A two-helix minibinder on the arginine-rich face of a PIN-like domain

The target is VapC45 PIN like domain-containing protein from Terriglobia bacterium; the sequence used here may be one domain of it. The binder is an 80-residue minibinder. The two chains are as follows.

Target: MGDPPERSRKQFDGSQQQPPHDDFVLFLDENLHKCAPILSVLEQANIRYKRHTDIFEPGVLDEVWLPKVCQHGWIVLTKDKGIRYNELEIRAIISNKGREFVFTSGNLSGAQMAEILSKALPKIQRLSQRVSAPFIASITQKGEVHVRYDENGSVYEQRRKARSK
Starting design: SLQEIYNKLLEMYDETDDEVDKLEAELERLKEEGKKGDEEEIAILEMIIKILVEILDILIEMMKIVQKLYHFLHYHFGNQ

This is the structural model for those sequences.
Amino acid sequence: MGDPPERSRKQFDGSQQQPPHDDFVLFLDENLHKCAPILSVLEQANIRYKRHTDIFEPGVLDEVWLPKVCQHGWIVLTKDKGIRYNELEIRAIISNKGREFVFTSGNLSGAQMAEILSKALPKIQRLSQRVSAPFIASITQKGEVHVRYDENGSVYEQRRKARSK
Amino acid sequence: SLQEIYNKLLEMYDETDDEVDKLEAELERLKEEGKKGDEEEIAILEMIIKILVEILDILIEMMKIVQKLYHFLHYHFGNQ
């Protein structure tokens, strides 16, 4: 009754599965997860997404849910939480090797954010393919996308230094 | 509010930075073409780019000042 193992010499030459859908999944945080216009844009664009409310209890600390989201490779989508909270979230995203996109304009309605997101989605996808984690990027009112922070810190300071050379 | 001021400065930075990138691309195009008569346009673009880069530096420093003021005010009044 000693059959040899099924095959431990099988090389992963091309038989392995690489699920491409897990490469681009947005995670909508508590600021956005109930925004029907945002959800509609994502569904019309056939973008996979997860919502905080579907996975975590209300009020779960960022230090609990953020590492789990980043471990799945999901990309956080959120809106500006204010100057103080941005600093805390920046550190948390970077230390967890995460990726985040932030609507930085104040006083945007759900419909306005959806319009902006519709313009920005191709740029978000393209940036996520070209720039390695971690990073935090802003989404402007015009639907442009700019990396603000990466593993080396403020991208603005890095560009400033590069230009002075 | 300080938060609104900070967000406005950030928007100004991003828009100005995009304009610098556009002008640098146009400048490179003109230099590669090497047409006689573009020398004045090249000089003007170089001057504009230099000025915009100085503006970017100022915007970065303004954002830093607003952040320091925000933290100072919330440190002294955040326990009320």

The starting design lays two helices against the target. Helix 1 brings a row of acidic residues, Asp14, Glu15, Asp17, Asp18 and Asp21, to a basic surface that includes the target's Lys142, His146, Arg159 and Arg163. Among them, Leu10 and Tyr13 lie against the target's Tyr156. Helix 2 places Asp57 and Glu61 beside Arg160, Ile60 and Met63 against Tyr156, and Lys64 beside Glu157. At one edge, Tyr6, Gln67 and Tyr70 of the binder cover the target's loop at Ile83 and Arg84.

No binding was measured: the structures and the effects described here all come from a computer model. Each variant is compared with the working design, the best so far, and its mutations are kept only if it is predicted to be better.

The first variant is V20I + Q67E. When it is assessed, the binder is predicted to underperform the working design. Gln67 lies against the target's Ile83; Glu67 instead comes near Glu87, also on the target, and like charges repel, which may contribute. Ile20 has no steady partner, and Glu15 loses its salt bridge with Lys142. The pair alone cannot say which mutation matters more.

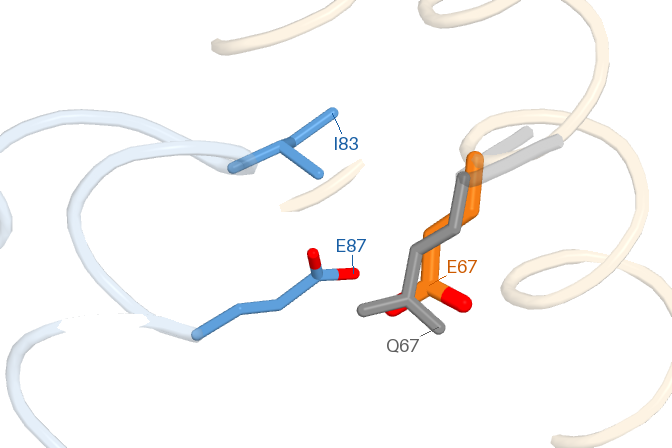
Close-up of Q67E near the target's Ile83 and Glu87, with the old side chain in gray, the new one in orange and the target in blue. The close-ups each come from a single predicted structure, whose polar contacts are dashed; only those that persist from model to model count as bonds in the text.

Next comes V53S, on helix 2. As far as binding the target goes, the mutation is predicted to be detrimental. Val53 rests against the target's Arg163. The model gives no dependable placement for Ser53, so the contacts cannot explain the result; the smaller, polar side chain may simply cover less of the arginine.

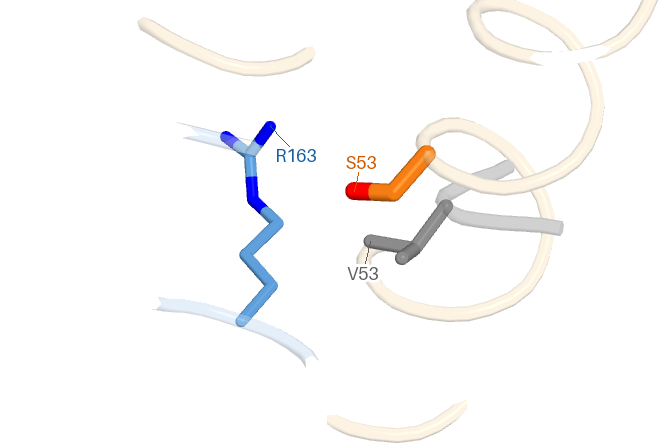
Close-up of V53S beside the target's Arg163.

Consider D14Y, in the middle of helix 1. Relative to the working design, the predicted affinity for the target is lowered. Asp14 touches the target's His146 and hydrogen-bonds to Tyr156. The variant's interface is not reliably modelled, but tyrosine is much larger and lacks the negative charge, a likely poor exchange on a basic surface.

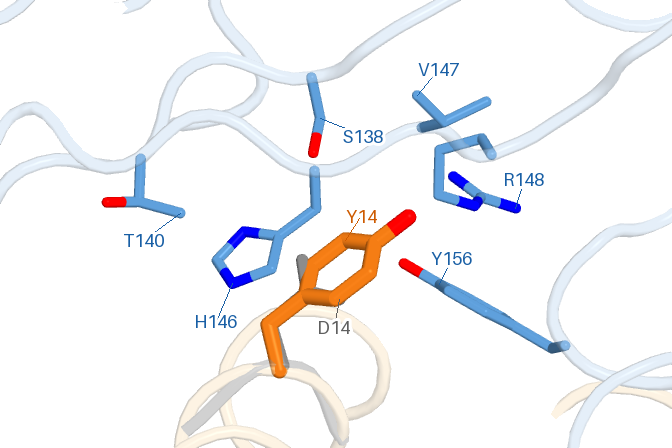
Close-up of D14Y, laid onto the earlier pose, with the target's Ser138, Thr140, His146, Val147, Arg148 and Tyr156.

V20I is also tried by itself. For this variant, the predicted strength of binding shrinks. Ile20 does lie against the target's Arg163, which Val20 only grazes, and Glu24 gains a salt bridge with the same arginine, while Glu61 loses its contact with Arg160. These changes do not account for the result. They do show that V20I is enough for a predicted loss, leaving the share of Q67E in the earlier pair open.

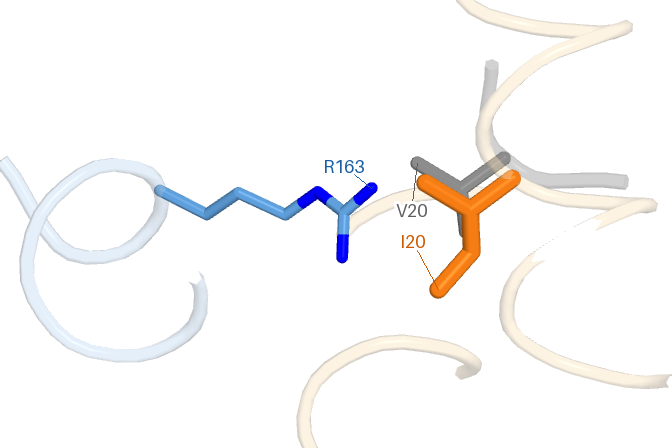
Close-up of V20I beside the target's Arg163.

The next variant is D18N, a swap of similar size that removes a charge. Under it, interaction with the target is predicted to be disfavoured. Asp18 hydrogen-bonds to the target's His146, whereas Asn18 finds no lasting partner. Tyr70 gains a hydrogen bond to Arg84, but Asp14 loses its own to Tyr156. Loss of negative charge beside a basic surface is a plausible reason.

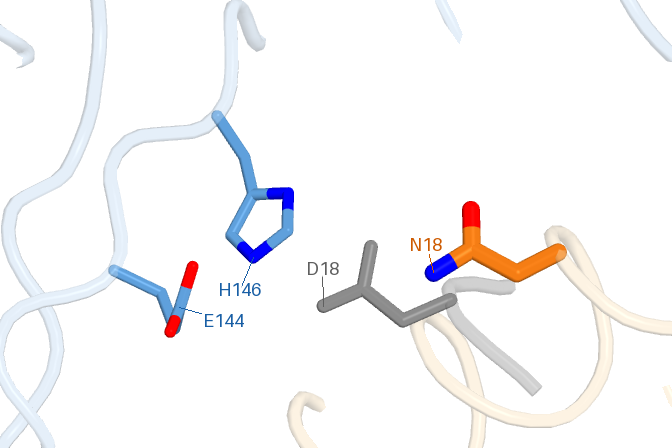
Close-up of D18N near the target's Glu144 and His146.

L10E + V53S changes both helices at once. When it is assessed, the binder is predicted to outperform the working design by a wide margin. Leu10 lies against the target's Thr104, Arg148 and Tyr156; Glu10 keeps to Arg148, adds a salt bridge with it, and hydrogen-bonds to Tyr156. Ser53 makes only slight contact with Arg163, though Leu56 now reaches that residue. The new charge pairing at Arg148 is the likeliest source of the gain, especially as V53S alone is predicted to be harmful, but L10E has not been tested by itself. Both mutations are carried forward.

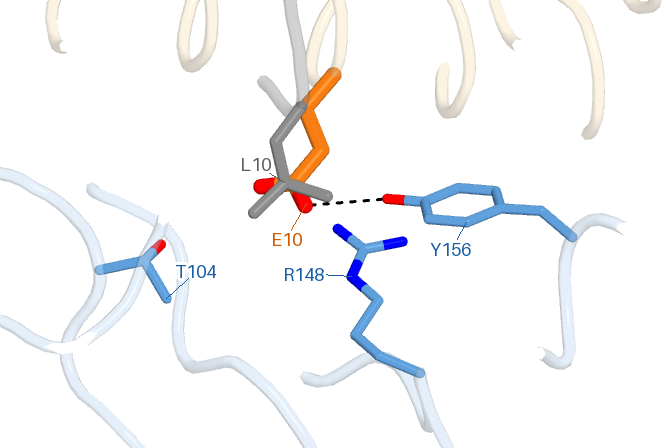
Close-up of L10E with the target's Thr104, Arg148 and Tyr156.

E10M then probes the new glutamate. As far as binding the target goes, it is predicted to be detrimental. Met10 still touches the target's Arg148 and also reaches Thr104, but the salt bridge with Arg148 and the hydrogen bond to Tyr156 are gone. An uncharged side chain cannot pair with the arginine, which probably outweighs the contact it keeps.

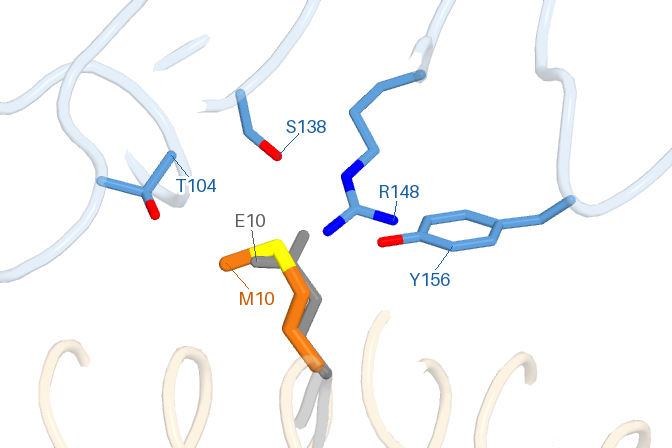
Close-up of E10M with the target's Thr104, Ser138, Arg148 and Tyr156.

Consider N7Y + Y70L, one mutation on each helix. Relative to the working design, the predicted affinity for the target is neither raised nor lowered to any clear extent. Tyr7 gains a hydrogen bond to the target's Asp80 and rests against Thr104 and Ser105, where Asn7 has only light contact. Leu70 gives up the hydrogen bond to Arg84 and the contact with Ile83. A gain at one site may offset a loss at the other, but the pair cannot prove it.

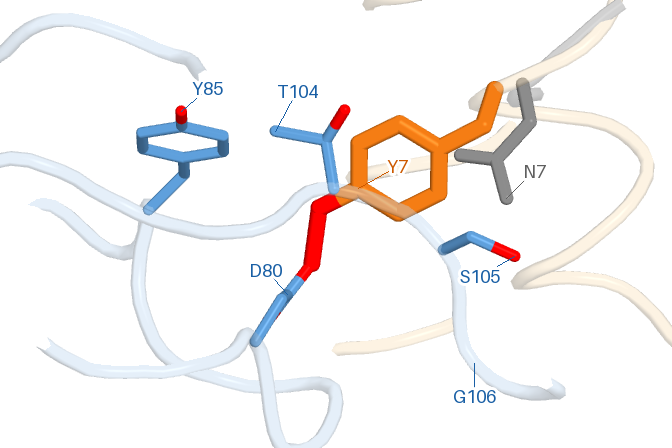
Close-up of N7Y with the target's Asp80, Tyr85, Thr104, Ser105 and Gly106.

The next variant is Y6F + E10D, both on helix 1. For it, the predicted strength of binding shrinks. Phe6 still covers the target's Ile83. Asp10 keeps the salt bridge with Arg148 and the hydrogen bond to Tyr156, but no longer lies against Arg148, and Glu15 loses its salt bridge with Lys142. Aspartate's shorter side chain may reach less well, though the effect of Y6F is not separated.

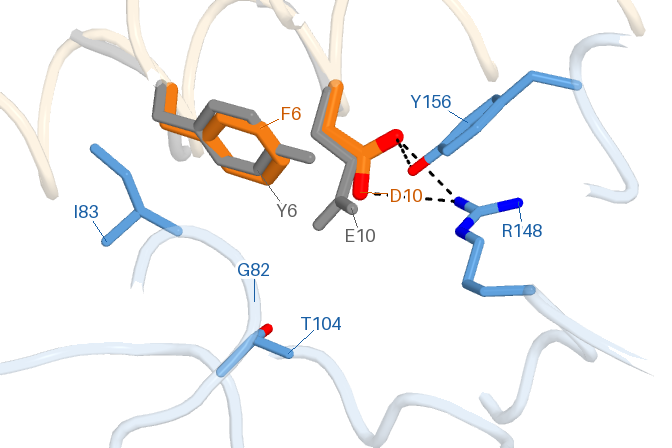
Close-up of Y6F and E10D with the target's Gly82, Ile83, Thr104, Arg148 and Tyr156.

I60M + Y70F keeps both helix 2 side chains largely nonpolar. Under this variant, interaction with the target is predicted to be strongly disfavoured. Ile60 sits against the target's Tyr156 and Arg160, and Tyr70 against Ile83 and Arg84, with a hydrogen bond to Arg84 that phenylalanine cannot make. Neither new side chain is placed reliably, so the size of the loss remains unexplained.

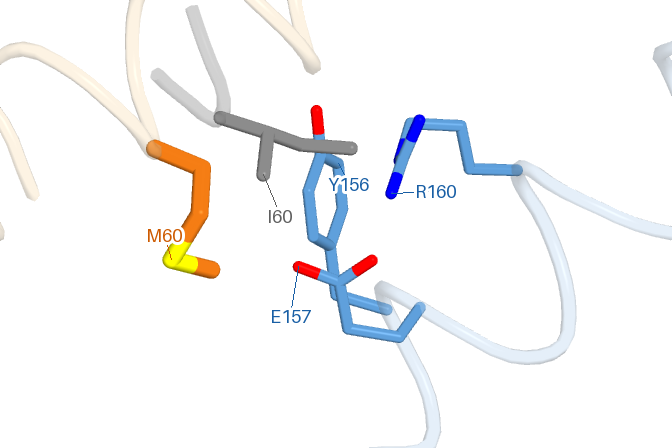
Close-up of I60M with the target's Tyr156, Glu157 and Arg160.

D21W puts a large aromatic ring in place of an acid. When it is assessed, the binder is predicted to underperform the working design badly. Asp21 forms a salt bridge with the target's Arg159. Trp21 touches Arg159 and His146 and hydrogen-bonds to the latter, but the whole pose shifts and Glu10 loses its contacts with Arg148 and Tyr156. The bulk of tryptophan is probably hard to fit here without moving the helix.

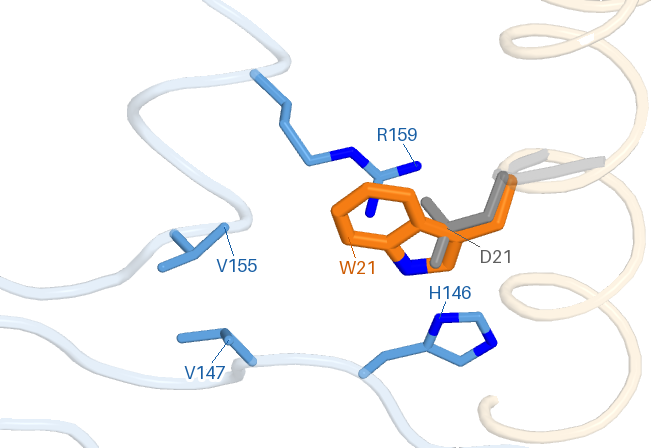
Close-up of D21W, with the old binder laid onto the new pose, and the target's His146, Val147, Val155 and Arg159.

M63K + Y70R adds two positive charges to helix 2. As far as binding the target goes, the pair is predicted to be highly detrimental. Lys63 still touches the target's Tyr156 and gains a hydrogen bond to it. Arg70, however, leaves Ile83 and Arg84 and makes only slight contact with Asp80, while Gln3 and Tyr6 also lose Ile83. Extra positive charge is a likely burden near so many arginines, but the two mutations are not separated.

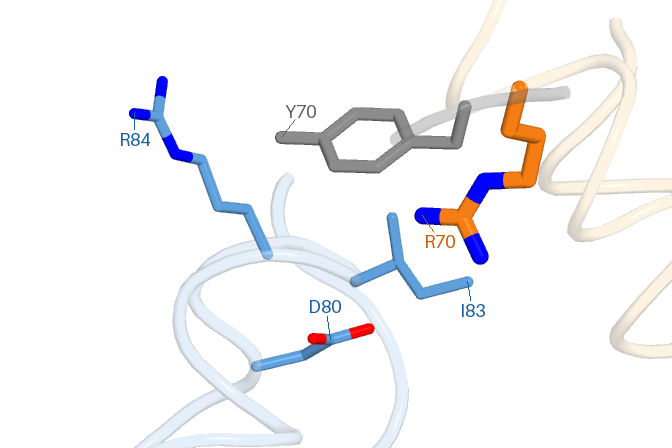
Close-up of Y70R with the target's Asp80, Ile83 and Arg84.

Consider D14K, which reverses a charge. Relative to the working design, the predicted affinity for the target is greatly lowered. Asp14 now forms a salt bridge with the target's Arg148 as well as touching His146. Lys14 has no dependable placement, but a positive side chain would be expected to repel that arginine.

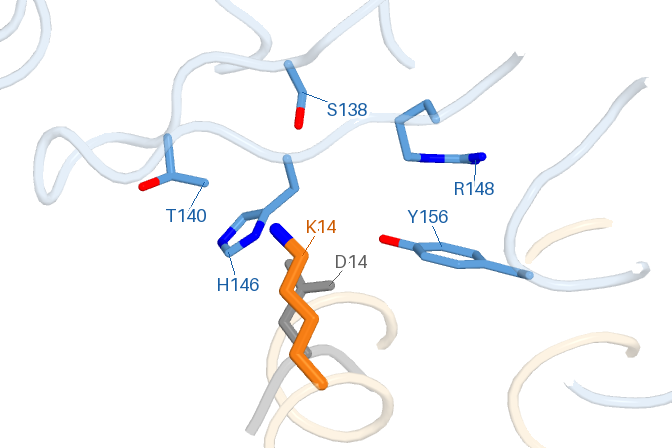
Close-up of D14K with the target's Ser138, Thr140, His146, Arg148 and Tyr156.

V20W returns to a position where isoleucine has been tried. For this variant, the predicted strength of binding grows. Val20 and Trp20 both lie against the target's Arg163, so the list of contacts barely changes. Tryptophan offers a broad aromatic surface, which suits a positively charged arginine; isoleucine lacks it, which may be why the two differ. V20W joins L10E and V53S in the working design.

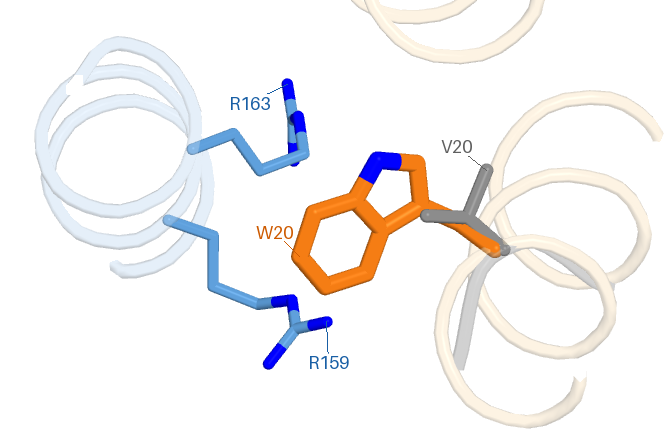
Close-up of V20W with the target's Arg159 and Arg163.

E4G lies near the start of helix 1. Under this variant, interaction with the target is predicted to be essentially unaffected. Neither Glu4 nor Gly4 has a steady partner on the target, which fits the small effect.

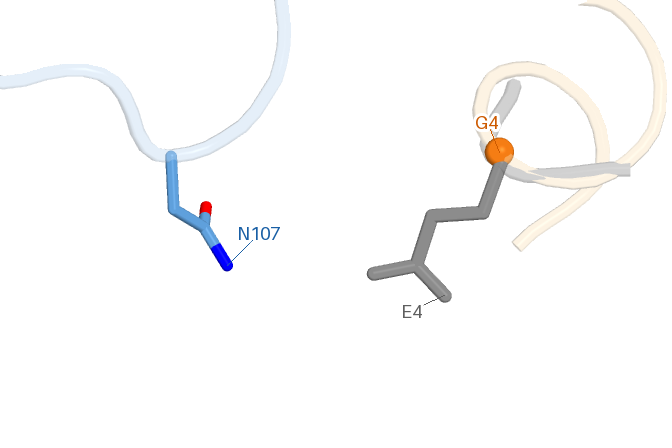
Close-up of E4G near the target's Asn107.

D57H + K64F alters two charged residues of helix 2. When it is assessed, the binder is predicted to underperform the working design by far. Asp57 forms salt bridges with the target's Arg160 and Arg163; His57 only touches Arg160. Lys64 loses its salt bridge with Glu157, and Phe64 finds no steady replacement. Lost charge pairing may explain the drop, but not which mutation weighs more.

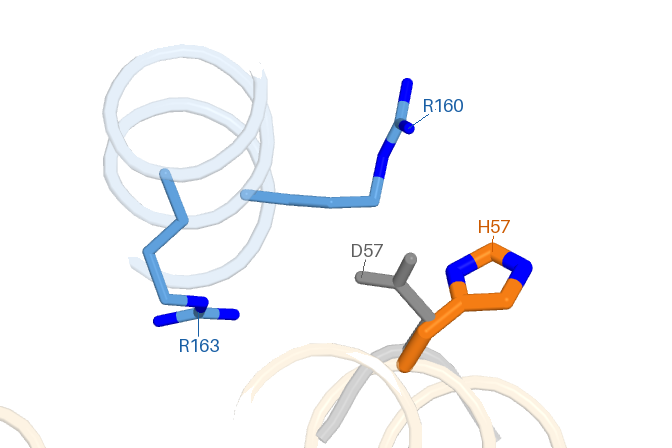
Close-up of D57H with the target's Arg160 and Arg163.

D57N is a milder change at the same position. As far as binding the target goes, it is predicted to be close to neutral. Asn57 gives up the salt bridges but still touches the target's Arg160, and the hydrogen bond from its backbone to that residue remains. Other acids nearby, such as Glu61, may make up for the missing charge.

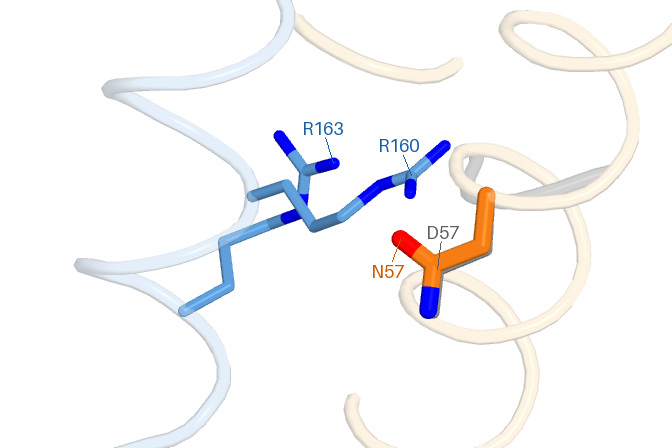
Close-up of D57N with the target's Arg160 and Arg163.

Finally, consider Y6K. Relative to the working design, the predicted affinity for the target is lowered. Lys6 still rests against the target's Ile83, but Glu10 loses its salt bridge and contact with Arg148 and its hydrogen bond to Tyr156. A lysine one turn before Glu10 might compete for its negative charge.

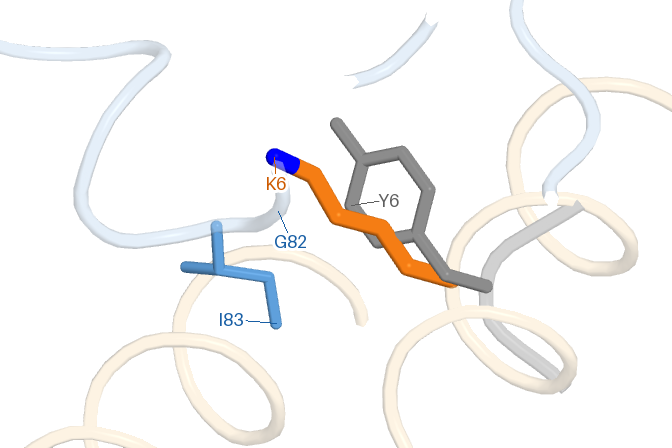
Close-up of Y6K with the target's Gly82 and Ile83.

The best design overall is therefore the V20W variant, which carries L10E + V53S + V20W and is predicted to be far better than the starting design.

Final design: SLQEIYNKLEEMYDETDDEWDKLEAELERLKEEGKKGDEEEIAILEMIIKILSEILDILIEMMKIVQKLYHFLHYHFGNQ

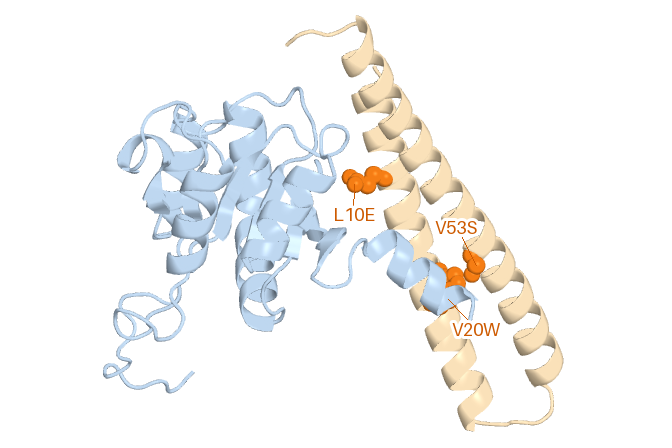
The whole final complex, with the target in pale blue, the binder in pale orange and the side chains changed from the start as orange spheres.

What this target wants, as far as the predictions show, is a negatively charged helix 1 facing its basic surface. Position 10 favors glutamate, which pairs with the target's Arg148; leucine and methionine lack that charge, and aspartate did worse in a pair. Positions 14, 18 and 21 favor aspartate, near His146, Arg148 and Arg159. Position 20 favors tryptophan against Arg163, over valine or isoleucine, yet tryptophan one residue later, at 21, is predicted to be costly. Tyrosine at position 6 suits Ile83 better than lysine does.

Helix 2 is less clearly resolved. Ile60, Met63, Lys64 and Tyr70 contact the target, but were changed only in pairs, and leucine at 70 was tolerated alongside N7Y. Asparagine is tolerated at 57, as is glycine at 4. Serine at 53 belongs to the best design, although it is predicted to hurt when introduced alone. The predictions favor avoiding lysine at positions 6 and 14, bulky replacements for the aspartates at 14 and 21, and the loss of negative charge at 10 and 18.